Designing a minibinder against small ribosomal subunit protein uS10

The target is small ribosomal subunit protein uS10, from Bacteria candidate phyla.

Target sequence: MTSKKLDYKIKLKSYDHALLDQASKEIVKVAKKSGANVSGPVPLPTRKTIYTVNRASNVDKKSREQFEIRIHKRMILVSKSTQQTMEALTRLDIAAGVEIEIKTYDN

Starting binder sequence: DEELIEQFEIFLRGLREIKKNVSNEIFRRLAEDTLEEMLELADGESSPRVKAIIERFMQEIEELAESQ

Here is the predicted structure of the unmutated complex.
Amino acid sequence: MTSKKLDYKIKLKSYDHALLDQASKEIVKVAKKSGANVSGPVPLPTRKTIYTVNRASNVDKKSREQFEIRIHKRMILVSKSTQQTMEALTRLDIAAGVEIEIKTYDN
Amino acid sequence: DEELIEQFEIFLRGLREIKKNVSNEIFRRLAEDTLEEMLELADGESSPRVKAIIERFMQEIEELAESQ
Repeated sequence: MTSKKLDYKIKLKSYDHALLDQASKEIVKVAKKSGANVSGPVPLPTRKTIYTVNRASNVDKKSREQFEIRIHKRMILVSKSTQQTMEALTRLDIAAGVEIEIKTYDN
Repeated sequence: DEELIEQFEIFLRGLREIKKNVSNEIFRRLAEDTLEEMLELADGESSPRVKAIIERFMQEIEELAESQ
């Protein structure tokens, strides 16, 4: 039984759908070039964040402001990766508007 | 609500494709991570209807992780 390659999930977050798609494609390219298996990108349910801003003076509830921020997310699972794969991914130049999170699954 | 349901349906389809490409052990770990994220999403949701939708899809993910 040979199970040992590093597997990890890459989650991408961005307010900009187009930047997210571009980053996803680049990550898939890099991972595949290094010999890893890639599953995804899979769109994740959108998290909606609502901010309520209270005015500091007069405690006026009538002027409460709300705005909505929607963060688009994608998930990519990389399997059978090597140390080369991880290094390439961490050095990848991703647009500033995209946040990347990597979670590893040890075997 | 219809938007959220559609997003979860697309997500489930993606998980099924991933399941075919990885070992059962890895898929279970991915599912557990996903369930944790969905639990946080449900916990942060004030609408009982939306919470029920999220919990429904969590159950479907659990069933997918248990099947071979």

All structures and binding outcomes here are computed predictions, not laboratory measurements.

The first mutant changes the binder by L4->I and E37->K. L4 grazes target P45, and E37 forms salt bridges with target K9 and K11. Is this a gain or a loss for binding?

Result: A large predicted loss, with no reliable bound structure. Placing a lysine beside two target lysines probably turns attraction into repulsion, though neither substitution is tested alone. The starting design remains the running best.

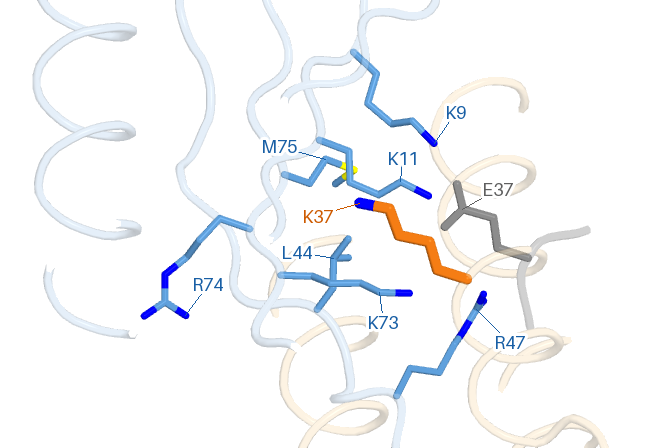
E37->K is overlaid on the earlier design's pose near target K9 and K11, with the old side chain gray, the new one orange and target residues blue. Dashes in these pictures mark polar contacts in a single prediction; a bond that most other predictions lack is treated as absent in the text.

Binder L41 rests against target R47, while binder G44 has no lasting contact. What would you expect from L41->F with G44->R?

Result: Expect stronger binding; both substitutions are kept. F41 still meets target R47, and R44 finds no steady partner. A flat aromatic ring may suit arginine better than leucine does, but the pair shares the credit.

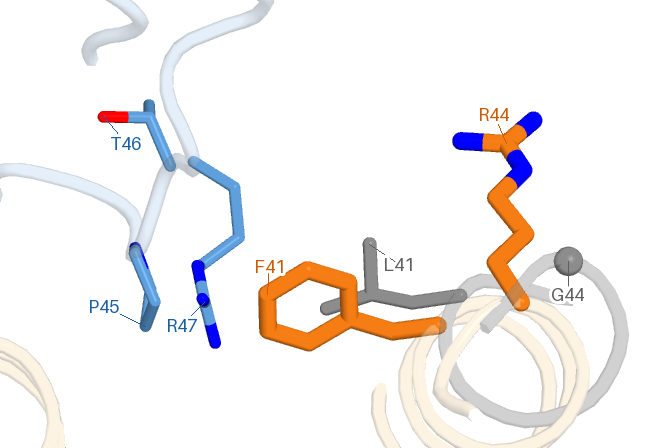
L41->F and G44->R are shown with target P45, T46 and R47.

Binder N21 brushes target S39 and S79, and binder R29 lies against target Y105, hydrogen bonding to its backbone. Does N21->Q with R29->K improve affinity?

Result: Yes, predicted affinity improves, and both carry forward. Q21 hydrogen bonds to target S39, perhaps thanks to its longer reach. K29 stays against target Y105 but bonds to the backbone of target D106. Binder I18 also gains contact with target M75, while binder L30 loses target Y105.

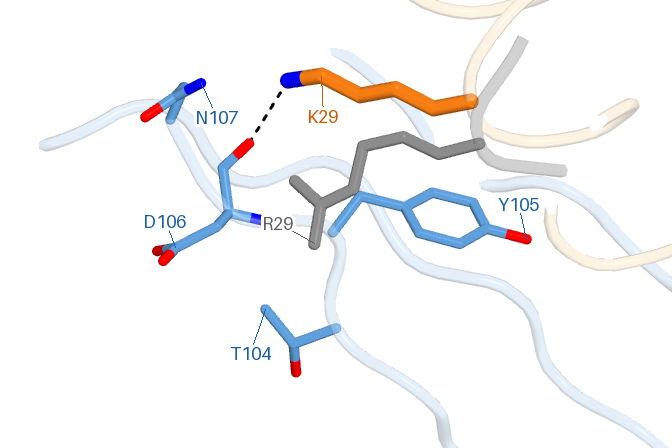
R29->K is shown with target Y105, D106 and N107.

Binder E25 only skims target N107, whereas binder E37 pairs with target K9 and K11. Could E25->R with E37->D weaken the interaction?

Result: Yes, it is predicted to weaken greatly, and neither is kept. R25 gains hydrogen bonds to the target's N107 and D106 backbone, but D37 bridges only to target K11. Binder I18 loses target M75, and binder R44 sits near the like-charged target R47. Aspartate may be too short to serve both lysines, although its effect is not isolated.

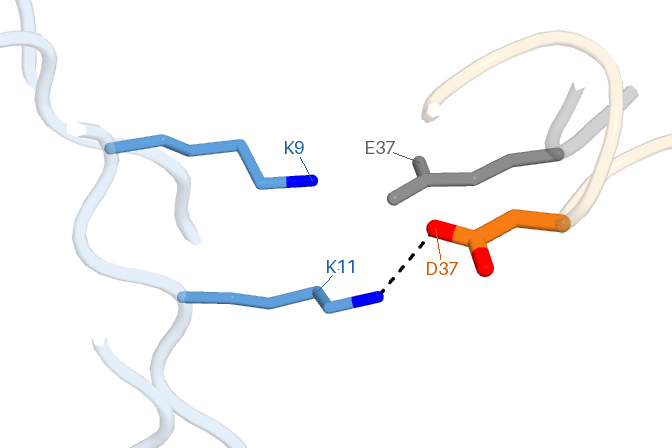
E37->D is shown with target K9 and K11.

Binder I18, in the first helix, nestles against target S39, V42 and M75. Is I18->V bad news for binding?

Result: Yes, very bad news in the prediction, so isoleucine stays. V18 reaches only target S39, and binder R44 again approaches target R47. Valine is just one carbon smaller, which suggests that reaching this hydrophobic patch matters a great deal.

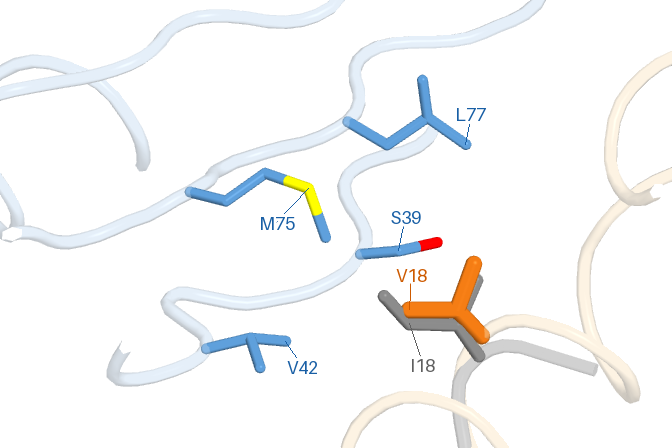
I18->V is shown with target S39, V42 and M75.

Binder I26, in the second helix, touches target D7. What does I26->L do to the strength of the complex?

Result: It strengthens the modelled complex and joins the running best. L26 keeps target D7 and adds target L77 and Y105. Leucine is the same size as isoleucine but branches farther from the backbone, which probably puts its bulk within reach of these side chains.

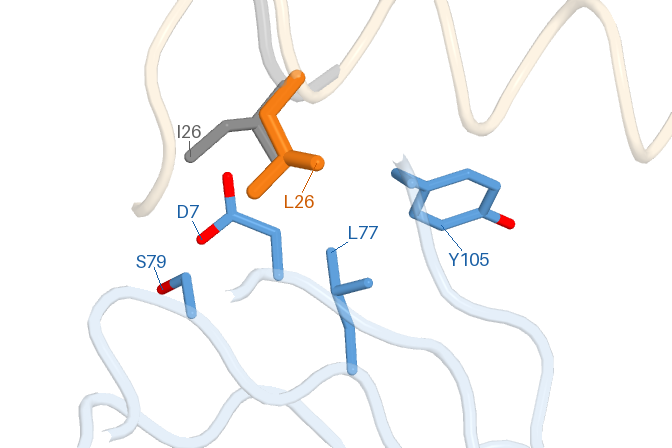
I26->L is shown with target D7, L77 and Y105.

The next mutant combines F8->R, E17->R, K29->R and D43->A. Binder F8 contacts target P45, K29 holds the target's Y105 and D106 backbone, and binder E17 and D43 have no stable partners. Is this a gain or a loss?

Result: Seemingly a loss in computed binding, so all four are dropped. R8 still meets target P45, R29 adds packing against target D106, and binder R17 and A43 remain unengaged. Binder E3 even gains a salt bridge to target K48. These contacts do not explain the decline.

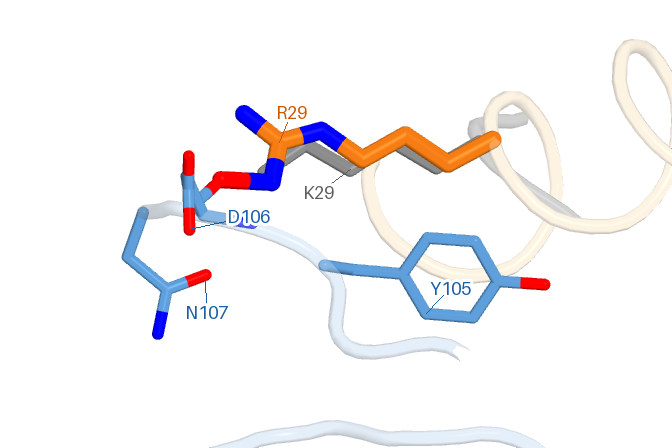
K29->R is shown with target Y105, D106 and N107.

Binder Q7 touches target P45 and bonds to the target's T46 backbone, while binder F11 covers target V42, L44 and P45. Binder D33 bridges to target K9 and K103 and hydrogen bonds to target Y105, and binder F41 meets target R47. What would you expect from Q7->M, F11->Y, D33->E and F41->A together?

Result: Expect much weaker binding; none is kept. No dependable complex emerges. Methionine lacks glutamine's hydrogen-bonding amide and alanine removes a ring, so either might contribute, but the four effects cannot be separated.

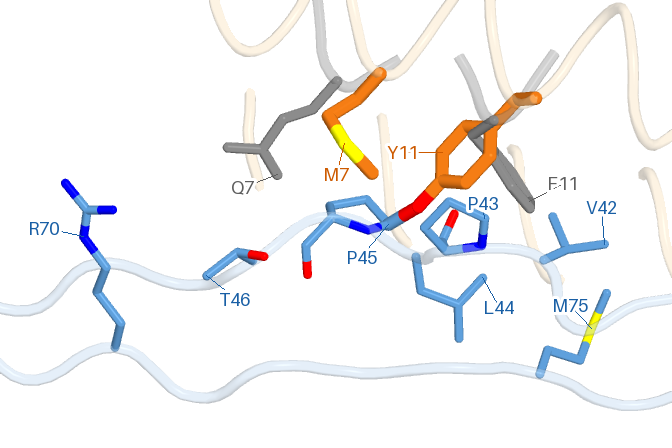
F11->Y and Q7->M are shown with target V42, L44, P45 and T46.

Binder L4 lightly touches target T46 and R47, as binder E25 does target N107. Binder K29 engages target Y105 and D106, and the binder's loop residue E45 forms a salt bridge with target R47. Do L4->V, E25->R, K29->I and E45->L together improve affinity?

Result: No, predicted affinity drops sharply, and the running best stands. The binder cannot be placed with confidence. One plausible cause is that isoleucine and leucine cannot supply the hydrogen bond and salt bridge they replace.

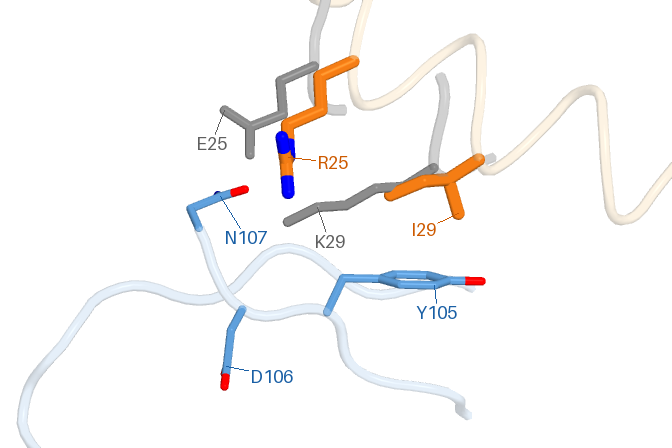
K29->I and E25->R are shown with target Y105, D106 and N107.

Binder L30 leans on target M75, while binder K29 contacts target Y105 and D106. Could K29->R with L30->F weaken the interaction?

Result: Yes, modelled binding weakens, and the pair is discarded. R29 preserves lysine's contacts, and F30 spreads across target K9, M75, L77 and Y105. The broader contact offers no clear reason for the loss.

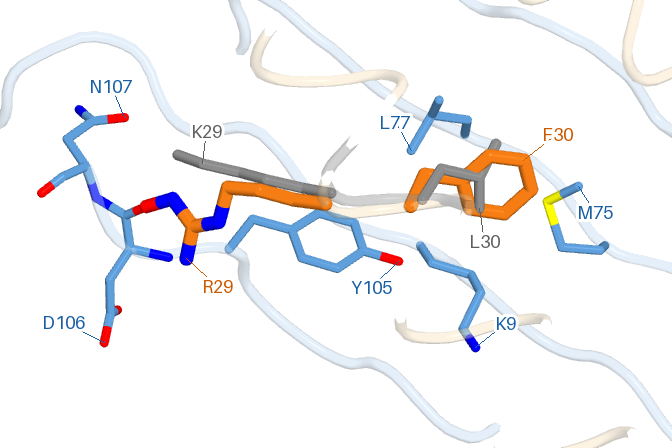
L30->F and K29->R are shown with target K9, M75, L77, Y105 and D106.

Another mutant carries Q21->K, L26->I, K29->R and M38->F. In the binder, Q21 bonds to target S39, L26 touches target D7, L77 and Y105, K29 engages target Y105 and D106, and M38 has no regular contact. Is this bad news for binding?

Result: Yes, binding is predicted to suffer, so none carries forward. K21 loses the hydrogen bond, I26 retains only target D7, and R29 bonds to target N107 instead of D106. Binder F38 and F41 both reach target P45, but the losses at binder positions 21 and 26 may outweigh that.

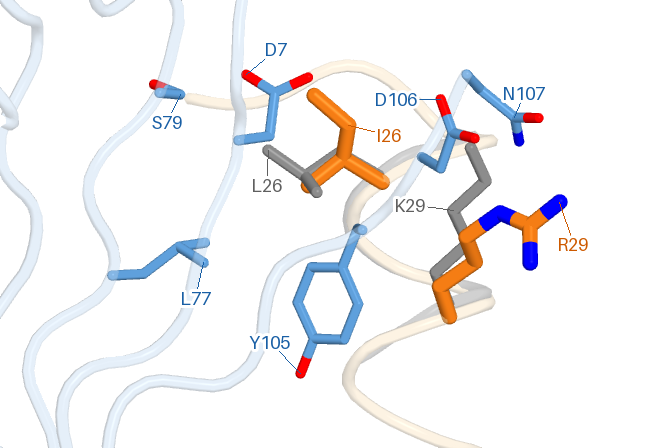
L26->I and K29->R are shown with target D7, L77, Y105 and N107.

Along the binder's first helix, F8 meets target P45, I10 meets target P43, L15 grazes target M75, and I18 rests on target S39. What do F8->H, I10->V, L15->E and I18->T together do to the strength of the complex?

Result: They weaken it severely in the prediction, leaving no trustworthy bound arrangement, and are dropped. Making this hydrophobic face smaller and more polar probably undermines its packing.

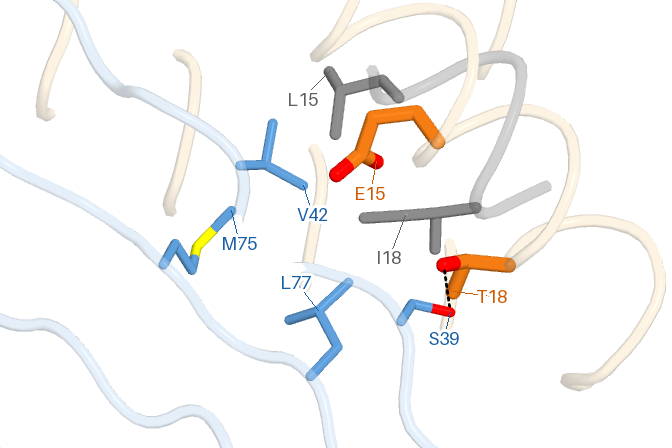
I18->T and L15->E are shown with target S39, V42, M75 and L77.

Binder L30 still contacts only target M75. Is L30->F alone a gain or a loss?

Result: Seemingly neither; predicted binding is about the same, and leucine stays. F30 again touches target K9, M75, L77 and Y105, without evident benefit. The earlier decline with this substitution therefore seems to have depended on pairing it with K29->R.

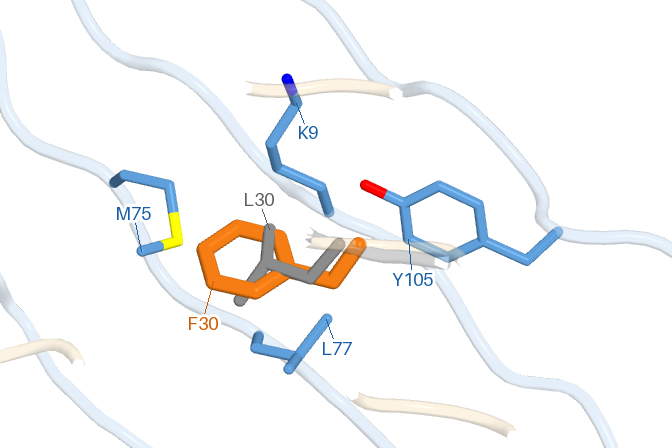
L30->F is shown with target K9, M75, L77 and Y105.

Binder I10 sits against target P43, and binder F11 against target V42, L44 and P45. Binder M38 and the third helix's K51 make no sustained contact. What would you expect from I10->A, F11->T, M38->F and K51->R together?

Result: Expect stronger binding; all four enter the running best. A10 only brushes target V42 and P43, T11 hydrogen bonds to the target's P43 backbone, F38 covers target P45, and R51 stays unengaged. Binder F41 gains target P45 and T46, plus a backbone hydrogen bond to target R47. Less bulk on the first helix may let the second helix's rings settle closer, though no single substitution can be credited.

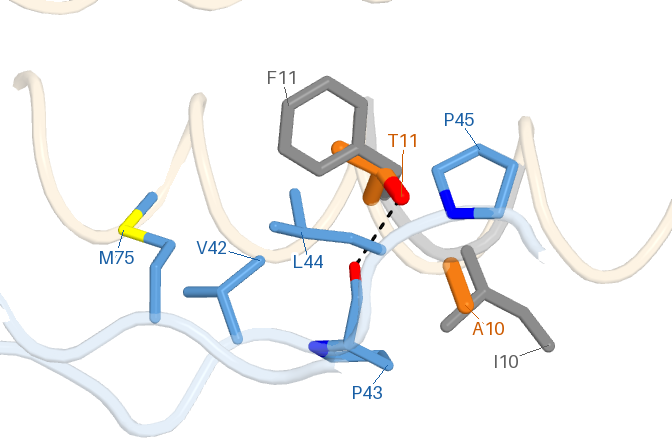
F11->T and I10->A are shown with target V42, P43, L44 and P45.

Binder K29 continues to lie against target Y105 and bond to the target's D106 backbone. Does K29->R alone improve affinity?

Result: No, predicted affinity is roughly steady, so lysine remains. R29 keeps those contacts and adds a hydrogen bond to the target's Y105 backbone. Either long, positive side chain appears adequate in this setting.

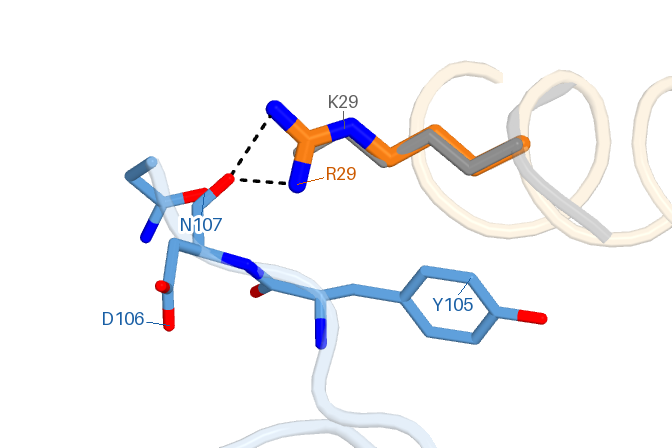
K29->R is shown with target Y105, D106 and N107.

In the running best, which now carries T11 and F38, L30 rests on target M75. Could L30->F weaken the interaction here?

Result: Unlikely; it is predicted to strengthen it, and is kept. F30 contacts target K9, M75 and L77. Binder V22, D33 and T34 gain packing against target L77, K9 and M75, respectively, while binder I18 loses target M75 and binder E37 loses its bridge to target K9. The same substitution was neutral earlier, so the four changes adopted since then may allow a better fit around the ring.

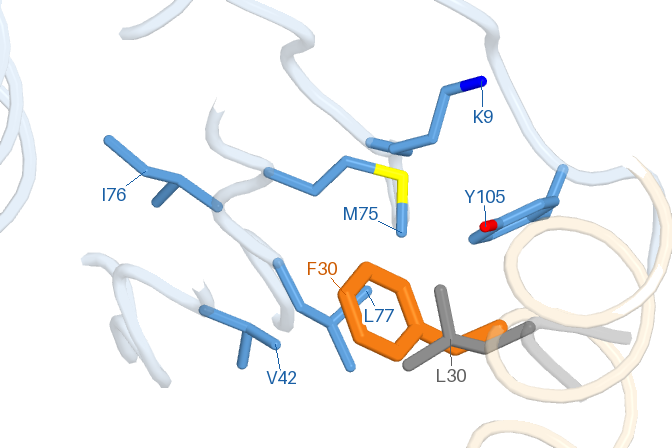
L30->F is shown with target K9, M75, L77 and Y105.

This last mutant is the best design overall, with a confidently modelled interface and far better predicted binding than the start.

Final binder sequence: DEELIEQFEATLRGLREIKKQVSNELFRKFAEDTLEEFLEFADRESSPRVRAIIERFMQEIEELAESQ

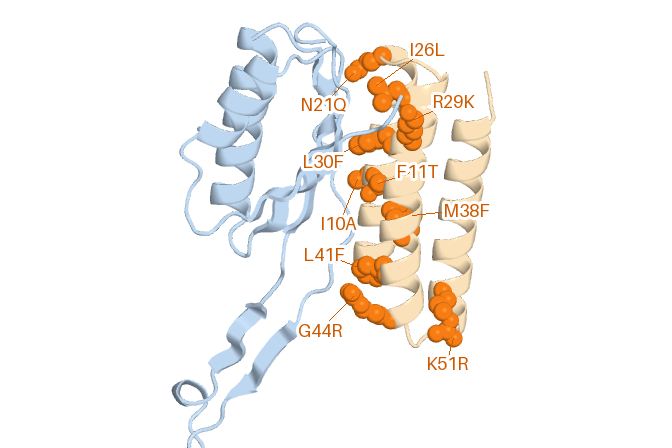
The final complex has the target in pale blue and the binder in pale orange, with side chains that differ from the start as orange spheres.

The predictions favor a binder that covers the target's strands around M75 and L77, and nearby V42, with well-fitted hydrophobic side chains: isoleucine at 18, leucine at 26 and, in the right surroundings, phenylalanine at 30. Along the target loop from P43 to R47, they favor binder rings at 38 and 41 together with small A10 and hydrogen-bonding T11, alongside the retained Q7 and F8.

Polar contacts complete the favored interface. Acidic binder residues E3, D33, E37 and E45 face the target's lysines and arginines, Q21 bonds to target S39, and a long, positive side chain at 29 reaches the target's D106 backbone. The predictions argue against shortening binder I18 and, less certainly because those substitutions came in groups, against shortening or reversing the charge of E37, making the first helix's hydrophobic face broadly polar, or replacing polar contacts with hydrocarbon. Extra contacts alone do not ensure better predicted binding.